# Side-chain swaps in an antibody against a helix-turn-helix regulator

The target is a helix-turn-helix transcriptional regulator from Gammaproteobacteria.

Target sequence: MSNLQQPTLAVDRIISRAEFRSLTGISRTTEWRLSQKGLLPDCVIIDNVNLGYRESSYGIWLDKNSFAA

Starting antibody Fv, with each chain numbered sequentially: VH: QVQLVQSGAEVKKPGASVKVSCKASGYTFRYLAIHWVRQAPGQGLEWMGRIYPLGGYIKYAPRLQDRVTMTRDTSTSTVYMELSSLRSEDTAVYYCARFPNIKEDYWGQGTTVTVSS VL: DVVMTQSPLSLPVTLGQPASISCKSSQSLLNKFGEMALNWFQQRPGQSPRRLIYWASNRASGVPDRFSGSGSGTDFTLKISRVEAEDVGVYYCMQAVQLPLTFGQGTRLEIK

In silico complex, binder last:
């Protein structure tokens, strides 16, 4: 029995940078340029490595920007 | 792979309410807004609002905000649009849609709502 | 609200000939990302809409290369280089620079 929508899911997973580019359709170069301008979702950086974006931050970013519409 | 399936046609009287469901299949339900767009017979498209299932963030079209309510049920991957105080002008096909990225879109099959006395 | 105005509203075209549809907005569609937030949708008879063009000039996934978009600011154009029978339907532009999202009135493309 698989229930991917269970209300008890607590983990705010990280959307990798590659997945983010696939979801948004932007290039790696465009991702870099937008990050320099502060126009991307909040990212998760550990030891100077950008791991990507929290799922919740991505959702908020889409909402504020109407990006995919 | 991604599919939006809407509830069936409805016939309503003026003053009633209607609640249309949109069931999403796929693993991206939580991340992405579901938009509602309606189309009166022989007319163009009107955006009604959208809901993000993950956080429940909602924006309504200002013309409809007093009468429309959008909700979600994450356990069934379903969103709902409820329109109250129906008038004949609300007769339309109601679509749900999602935009997983800028290049792709998925639309439900549409739900015909007929408001007649 | 941003008003979107399409012309023509009715477009009879001979098979194999080009078609062109204009969309004008009441304000610039330049978004904060430096992109023109203008989409084109196609609605075939009896079907749900589908996206053809995003950001004014980019084809959505699976859209044939006979479709192209152009324009900037407030003036945009959708072109079909060679109309095919499957292209019959209504074409809508939509702005996504601000809420509410708004559509043009639609252009009905017919084969004459």
């Amino acid at each position: 029995m698989s229930n991917l929508q269970q209300p008890t899911l607590a983990v705010d997973r990280i959307i990798s940078r590659a997945e983010f580019r696939s979801l948004t359709g932007i290039s790696r170069t465009t991702e870099w340029r937008l990050s320099q301008k502060g126009l991307l979702p909040d990212c998760v950086i550990i030891d100077n490595v950008n791991l990507g974006y929290r799922e919740s931050s991505y959702g908020i970013w889409l909402d504020k920007n109407s990006f995919a519409a | 792979q991604v599919q939006l399936v809407q509830s069936g046609a409805e016939v309503k009287k003026p003053g009633a309410s209607v609640k249309v469901s949109c069931k999403a299949s796929g693993y991206t339900f939580r991340y992405l807004a579901i938009h509602w767009v309606r189309q009166a017979p022989g007319q163009g498209l009107e955006w009604m609002g959208r809901i993000y299932p993950l956080g429940g963030y909602i924006k309504y079209a200002p013309r409809l905000q007093d009468r429309v309510t959008m909700t979600r049920d994450t356990s069934t991957s379903t969103v709902y649009m409820e329109l109250s105080s129906l008038r004949s002008e609300d007769t339309a096909v109601y679509y749900c849609a999602r935009f997983p990225n800028i290049k792709e879109d998925y639309w439900g099959q549409g739900t015909t709502v007929t408001v007649s006395s | 609200d941003v008003v979107m105005t399409q012309s023509p509203l009715s477009l009879p075209v001979t098979l194999g000939q080009p078609a062109s549809i204009s969309c004008k907005s009441s304000q610039s569609l330049l978004n904060k990302f430096g992109e023109m937030a203008l989409n084109w949708f196609q609605q075939r008879p009896g079907q749900s809409p589908r996206r053809l063009i995003y950001w004014a000039s980019n084809r959505a996934s699976g859209v044939p290369d006979r479709f192209s978009g152009s324009g900037s600011g407030t003036d945009f154009t959708l072109k079909i280089s060679r109309v095919e029978a499957e292209d019959v339907g209504v074409y809508y532009c939509m702005q996504a620079v601000q809420l509410p999202l708004t559509f043009g009135q639609g252009t009905r493309l017919e084969i004459k």

Every structure and every effect on binding described here comes from a computer prediction, not a measurement.

## 1. Light A96S

Light A96, in CDR-L3, rests against A69, the last residue of the target sequence. Swapping it for serine adds a hydroxyl while keeping the side chain small. Predicted engagement of the target is essentially unchanged, so the starting design remains the running best.

The serine still touches target A69. Elsewhere, heavy N101 gains a hydrogen bond to the backbone of target S22 and heavy I102 meets target G25, while light R51 loses its bond to the backbone of target A68. There seems to be room for a hydroxyl here, but little use for one.

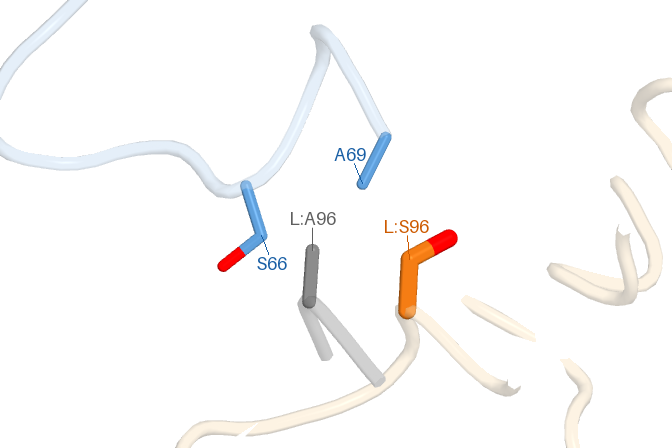
Light A96S beside target S66 and A69, with the old side chain in gray, the new one in orange and target residues in blue. Only one of the repeated predictions is pictured each time, with dashes for its possible hydrogen bonds; a bond that most other predictions lack is treated as absent in the text.

## 2. Heavy F29P

Heavy F29 sits in CDR-H1 and makes no consistent contact with the target. With proline in its place, predicted binding appears diminished, and the swap is dropped.

The model cannot place this mutant on the target reliably, so any explanation is indirect. A phenylalanine here commonly points inward and supports the loop. Proline removes that bulk and restricts the backbone, which could displace heavy R30 and Y31, both of which engage target E55.

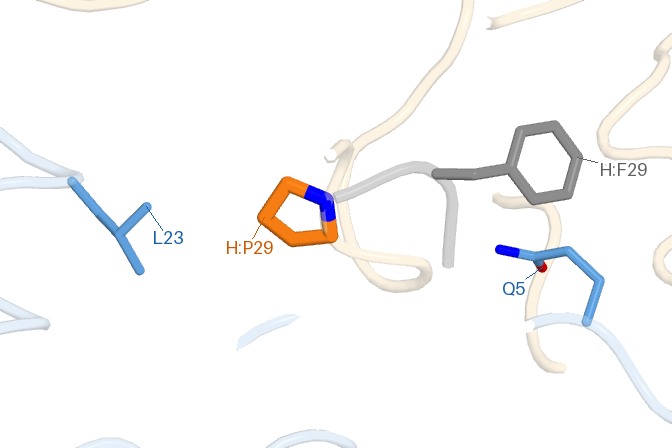
Heavy F29P, laid onto the earlier design's pose, with target Q5 and L23.

## 3. Light F33R

Light F33, in CDR-L1, nestles among target L34, L39, W61, N65 and F67. This mutant trades its ring for arginine. In the prediction it underperforms the running best, so phenylalanine stays.

No dependable binding arrangement emerges. The patch around the old ring is mostly leucines and aromatics, and it probably offers little to repay the cost of pulling a charged group out of water.

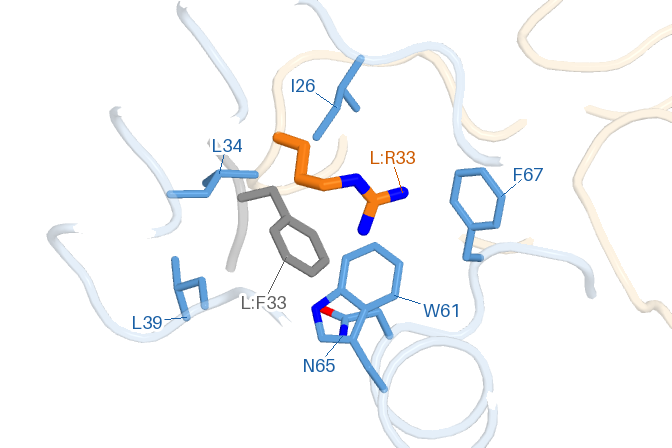
Light F33R with target I26, L34, L39, W61, N65 and F67.

## 4. Heavy F29S, heavy Y52K and light A96L

Of the three residues swapped here, heavy F29 has no stable target contact and light A96 touches target A69. Heavy Y52, in CDR-H2, lies against target L62 and D63 and hydrogen-bonds to the L62 backbone. The model predicts impaired binding for the trio, and none is kept.

The complex is too uncertain to read new contacts from. Serine might undermine CDR-H1, lysine might suit target L62 poorly, and leucine might crowd target A69, but the blame cannot be divided among them.

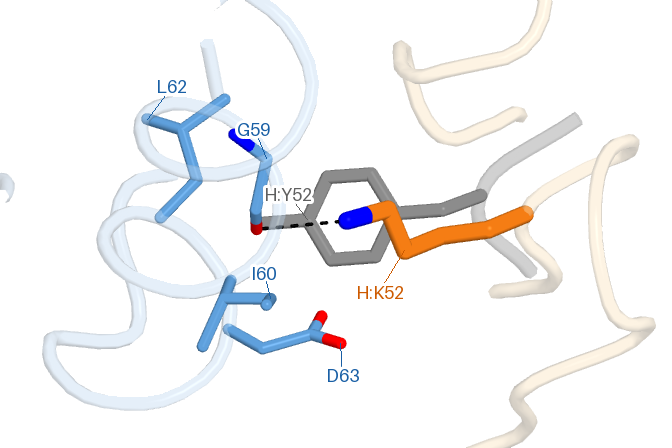
Heavy Y52K with target G59, I60, L62 and D63.

## 5. Heavy K59N

Heavy K59, in CDR-H2, only grazes target D63, and here it becomes a shorter, uncharged asparagine. The computed verdict is a loss, so lysine stays.

The model does not settle on a docking geometry, and so faint a starting contact hardly explains the result. One possibility is electrostatic: lysine can attract an aspartate without pressing against it, and asparagine gives that attraction up.

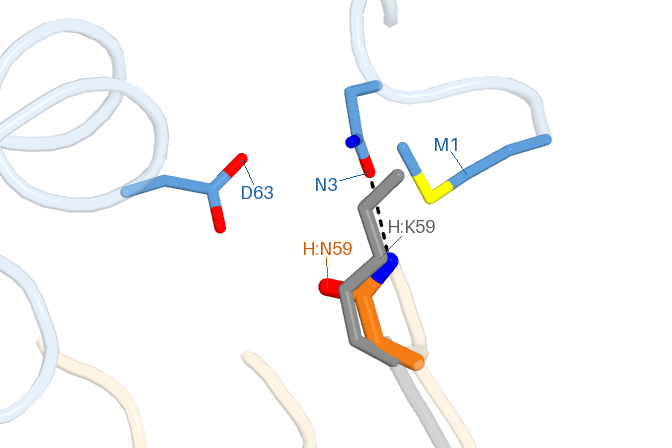
Heavy K59N with target M1, N3 and D63.

## 6. Heavy Y31E, heavy N101V and light K32V

Heavy Y31, in CDR-H1, leans on target R13 and E55 and hydrogen-bonds to both. Heavy N101, in CDR-H3, touches target T24. Light K32, in CDR-L1, lies along target L39 and N65 and hydrogen-bonds to the latter. With all three swapped, predicted engagement wanes sharply, and the running best is unchanged.

Where the new side chains end up is unclear. Glutamate may be repelled by target E55, and valine cannot form side-chain hydrogen bonds. Disturbing three contacting loops at once probably accounts for the size of the drop, though no single swap is isolated.

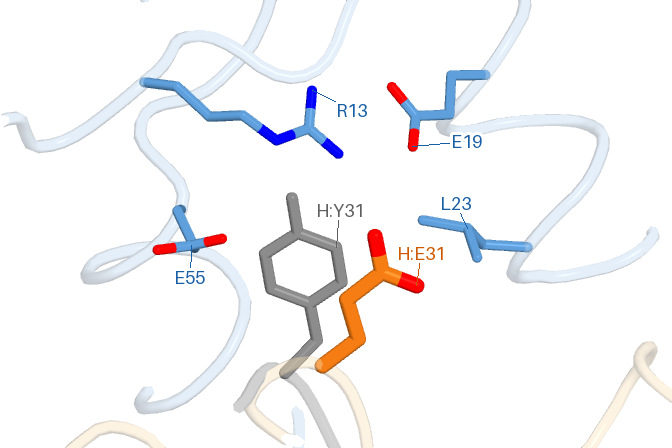
Heavy Y31E, laid onto the earlier design's pose, with target R13, E19, L23 and E55.

## 7. Light F33G

This swap removes the side chain of light F33 from its place among target L34, L39, W61, N65 and F67. With glycine present, modelled binding appears weaker, and the mutant is set aside.

Again there is no trustworthy pose. Glycine brings no charge, so the simplest reading of both this mutant and the arginine one is that the patch needs the hydrophobic surface the ring supplies. Glycine may also loosen the loop.

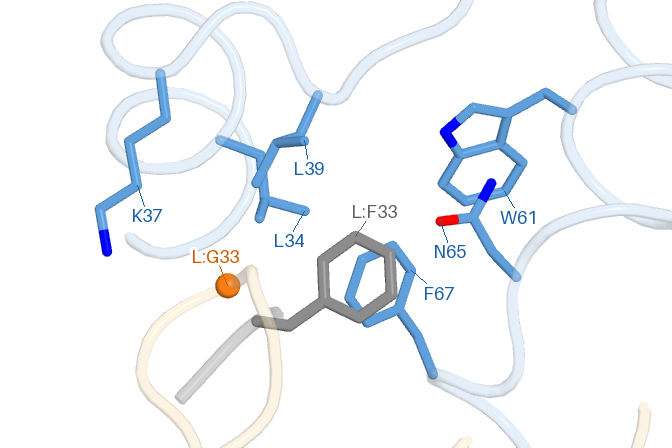
Light F33G with target L34, K37, L39, W61, N65 and F67.

## 8. Heavy Y57R

Heavy Y57, in CDR-H2, brushes target I60 and D63. The arginine mutant roughly matches the running best in predicted binding and is not carried forward.

Arginine settles against target D63 but forms no salt bridge. The heavy-chain contacts with target S22 and G25 from mutant 1 reappear, and the light F33 backbone bonds to target R33, while light A96 loses target A69. Position 57 seems peripheral enough to accept either side chain.

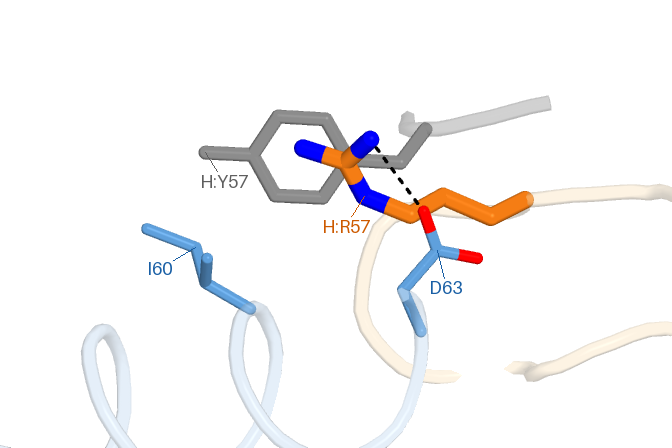
Heavy Y57R with target I60 and D63.

## 9. Heavy F99L

Heavy F99, in CDR-H3, presses on target A68 and A69. Leucine is also hydrophobic, but smaller and more flexible. The model predicts improved binding, and this mutant becomes the running best.

Leucine keeps only the contact with target A69. Heavy H35 now reaches that residue too, and heavy N101 hydrogen-bonds to the backbones of target S22 and L23. The S22 bond also appeared in two neutral mutants, so it is unlikely to be the whole story. Trimming the ring may let the target's tail and the surrounding antibody residues fit together more closely.

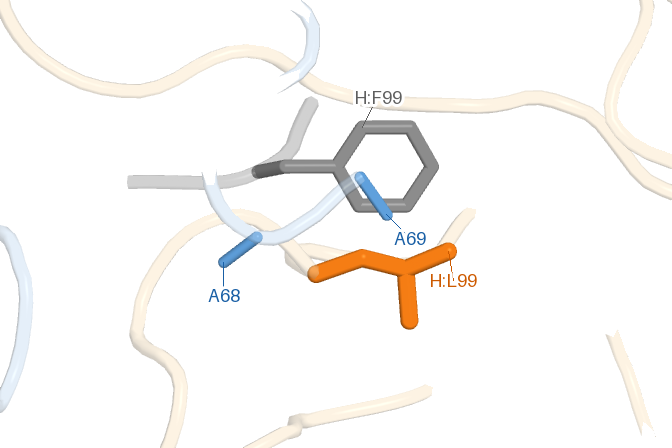
Heavy F99L with target A68 and A69.

## 10. Heavy L99W

The new heavy L99, which touches target A69, now becomes tryptophan, the largest side chain. The predicted verdict is a loss, and leucine is retained.

Tryptophan finds no lasting contact with the target. Two gains from the previous mutant also vanish: heavy H35 against target A69, and the bond from heavy N101 to target L23. Leucine now leads both aromatics, which suggests that space here is limited.

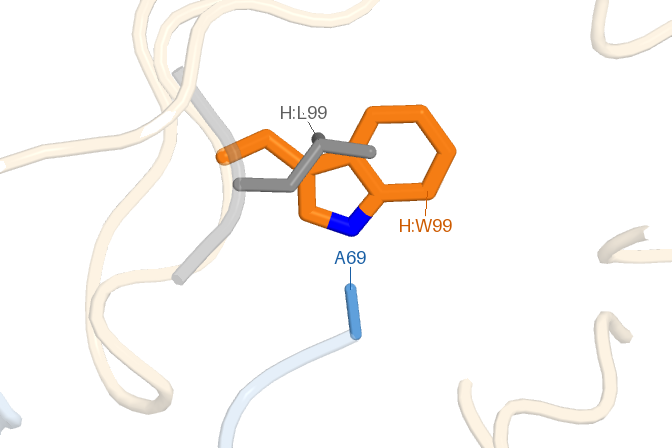
Heavy L99W with target A69.

## 11. Heavy P100D

Heavy P100, in CDR-H3, makes only glancing contact with target T24, A68 and A69. When it becomes aspartate, predicted engagement strengthens, and the swap joins heavy F99L in the running best.

The aspartate itself just skims target T24, S66, F67 and A68. Farther off, heavy L54 gains contact with target Y58 and light K32 bonds to the backbone of target K64. Packing is lost between heavy L99 and target A69, and between light K32 and target N65. These trades do not clearly explain the gain, though removing proline may free the loop to take a more suitable shape.

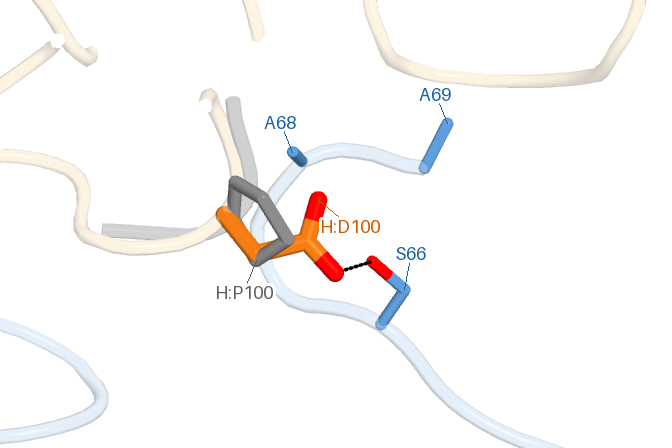
Heavy P100D with target S66, A68 and A69.

## 12. Heavy R30S, heavy L54Y and light F33I

Heavy R30, in CDR-H1, forms a salt bridge with target E55, although it also sits near the positive target R13. Heavy L54, in CDR-H2, touches target Y58 and G59, and light F33 lies against target L34, L39, W61 and F67. This set of swaps is predicted to fall far short of the running best and is discarded.

Serine loses the salt bridge, and tyrosine contacts target E55 and S56 instead of the leucine's partners. Isoleucine keeps much of the hydrophobic patch but misses target W61, and the backbone hydrogen bond at that position moves from target R33 to K37. The lost charge pair and poorer filling of the patch are plausible causes, but they cannot be separated.

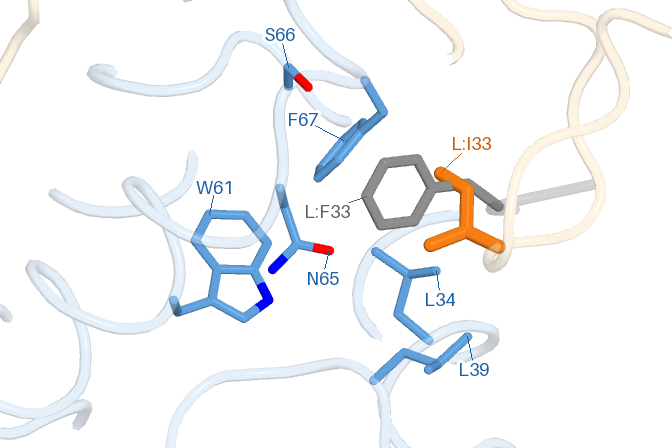
Light F33I with target L34, L39, W61, N65, S66 and F67.

## 13. Heavy L32Y, heavy A33L and light E35F

In CDR-H1, heavy L32 touches target L23, while heavy A33 has no regular partner. Light E35, in CDR-L1, forms a salt bridge with target R33. With the three swaps present, predicted binding appears enhanced, and all enter the running best.

Heavy Y32 keeps the contact with target L23, and heavy L33 reaches target L62. Light F35 gives up the salt bridge and only brushes target T30, R33, L34 and F67. Heavy R50 gains hydrogen bonds to the backbones of target L62 and N65, heavy Y52 takes over target Y58 from heavy L54, and heavy N101 lets go of target L23. Added nonpolar packing and backbone bonds may outweigh the losses, but the credit belongs to the set.

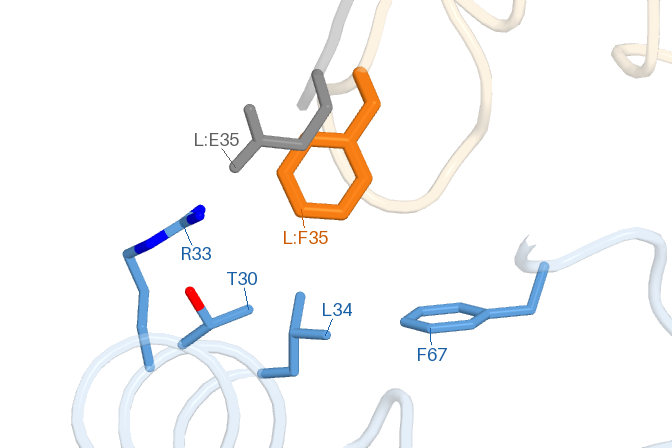
Light E35F with target T30, R33, L34 and F67.

## 14. Heavy L33I, heavy L99W and heavy I102M

In the running best, heavy L33 touches target L62, and heavy L99 again meets target A69. Heavy I102, in CDR-H3, rests on target G25, I26 and A68 and shares a backbone-to-backbone hydrogen bond with target T24. The model predicts greatly impaired binding for this mutant, so none of its swaps is kept.

Much looks similar afterward. Isoleucine and tryptophan keep their predecessors' partners, and methionine retains the backbone bond while trading target G25 for F67. However, packing disappears between heavy K59 and target D63, and between light L101 and target A69. Tryptophan is a suspect because it hurt on its own, perhaps by crowding the tail, but the contacts do not fully explain so large a drop.

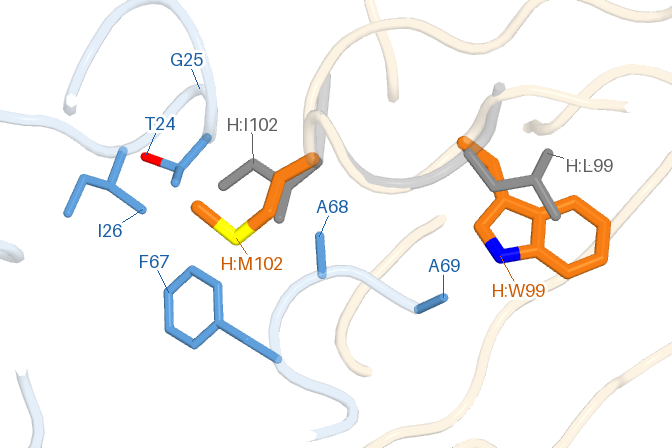
Heavy I102M and L99W with target T24, G25, I26, F67, A68 and A69.

## 15. Heavy Y52L

Heavy Y52 now lies against target Y58, G59 and L62, and swapping it for leucine removes both ring and hydroxyl. The computed verdict is neutral, so the running best keeps tyrosine.

Leucine holds on to target G59 and L62 but not Y58, and heavy R30 is no longer close to the like charge of target R13. In this setting, a medium-sized nonpolar side chain seems to be enough.

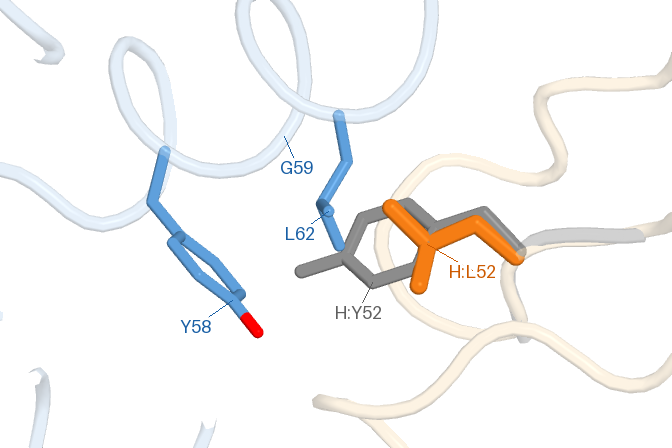
Heavy Y52L with target Y58, G59 and L62.

## The best design and what the target wants

The overall best is mutant 13, which carries heavy L32Y, A33L, F99L and P100D together with light E35F. Its predicted binding is far better than that of the starting design, and its interface is modelled with confidence.

Final sequence: VH: QVQLVQSGAEVKKPGASVKVSCKASGYTFRYYLIHWVRQAPGQGLEWMGRIYPLGGYIKYAPRLQDRVTMTRDTSTSTVYMELSSLRSEDTAVYYCARLDNIKEDYWGQGTTVTVSS VL: DVVMTQSPLSLPVTLGQPASISCKSSQSLLNKFGFMALNWFQQRPGQSPRRLIYWASNRASGVPDRFSGSGSGTDFTLKISRVEAEDVGVYYCMQAVQLPLTFGQGTRLEIK

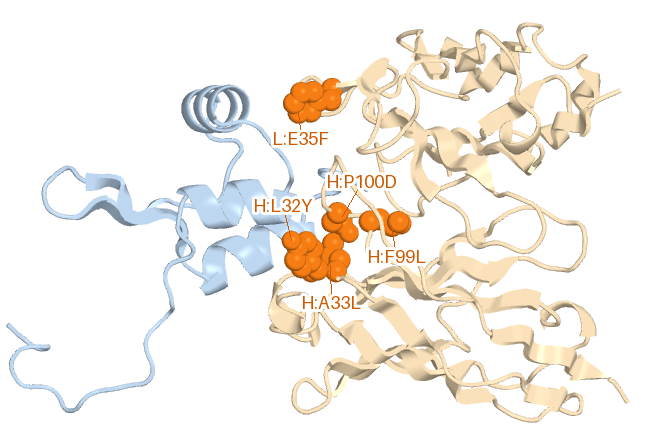
The whole final complex, with the target in pale blue, the antibody in pale orange and the side chains that differ from the start as orange spheres.

The predictions favor hydrophobic side chains sized to their sites. Light 33 does best with phenylalanine against target L34, L39, W61 and F67. At target A69, heavy 99 prefers leucine to an aromatic, alongside light L101 and a small residue at light 96. Target L62 is covered by heavy L33, which arrived as part of a set, and by either tyrosine or leucine at heavy 52. Heavy I102 lies against target G25, I26 and A68.

Around these patches, the favored design keeps polar partners: heavy R30 and Y31 at target E55, heavy K59 at target D63, and heavy R50 and N101 bonding to the target backbone. Of these, only K59 is tested alone. Aspartate is preferred to proline at heavy 100, while heavy 57 accepts tyrosine or arginine.

The predictions argue against arginine or glycine at light 33, tryptophan at heavy 99 and trading heavy K59 for asparagine. They also disfavor stripping several polar contacts at once, and putting proline at heavy 29, where a residue with no consistent target contact probably holds its neighbors in position.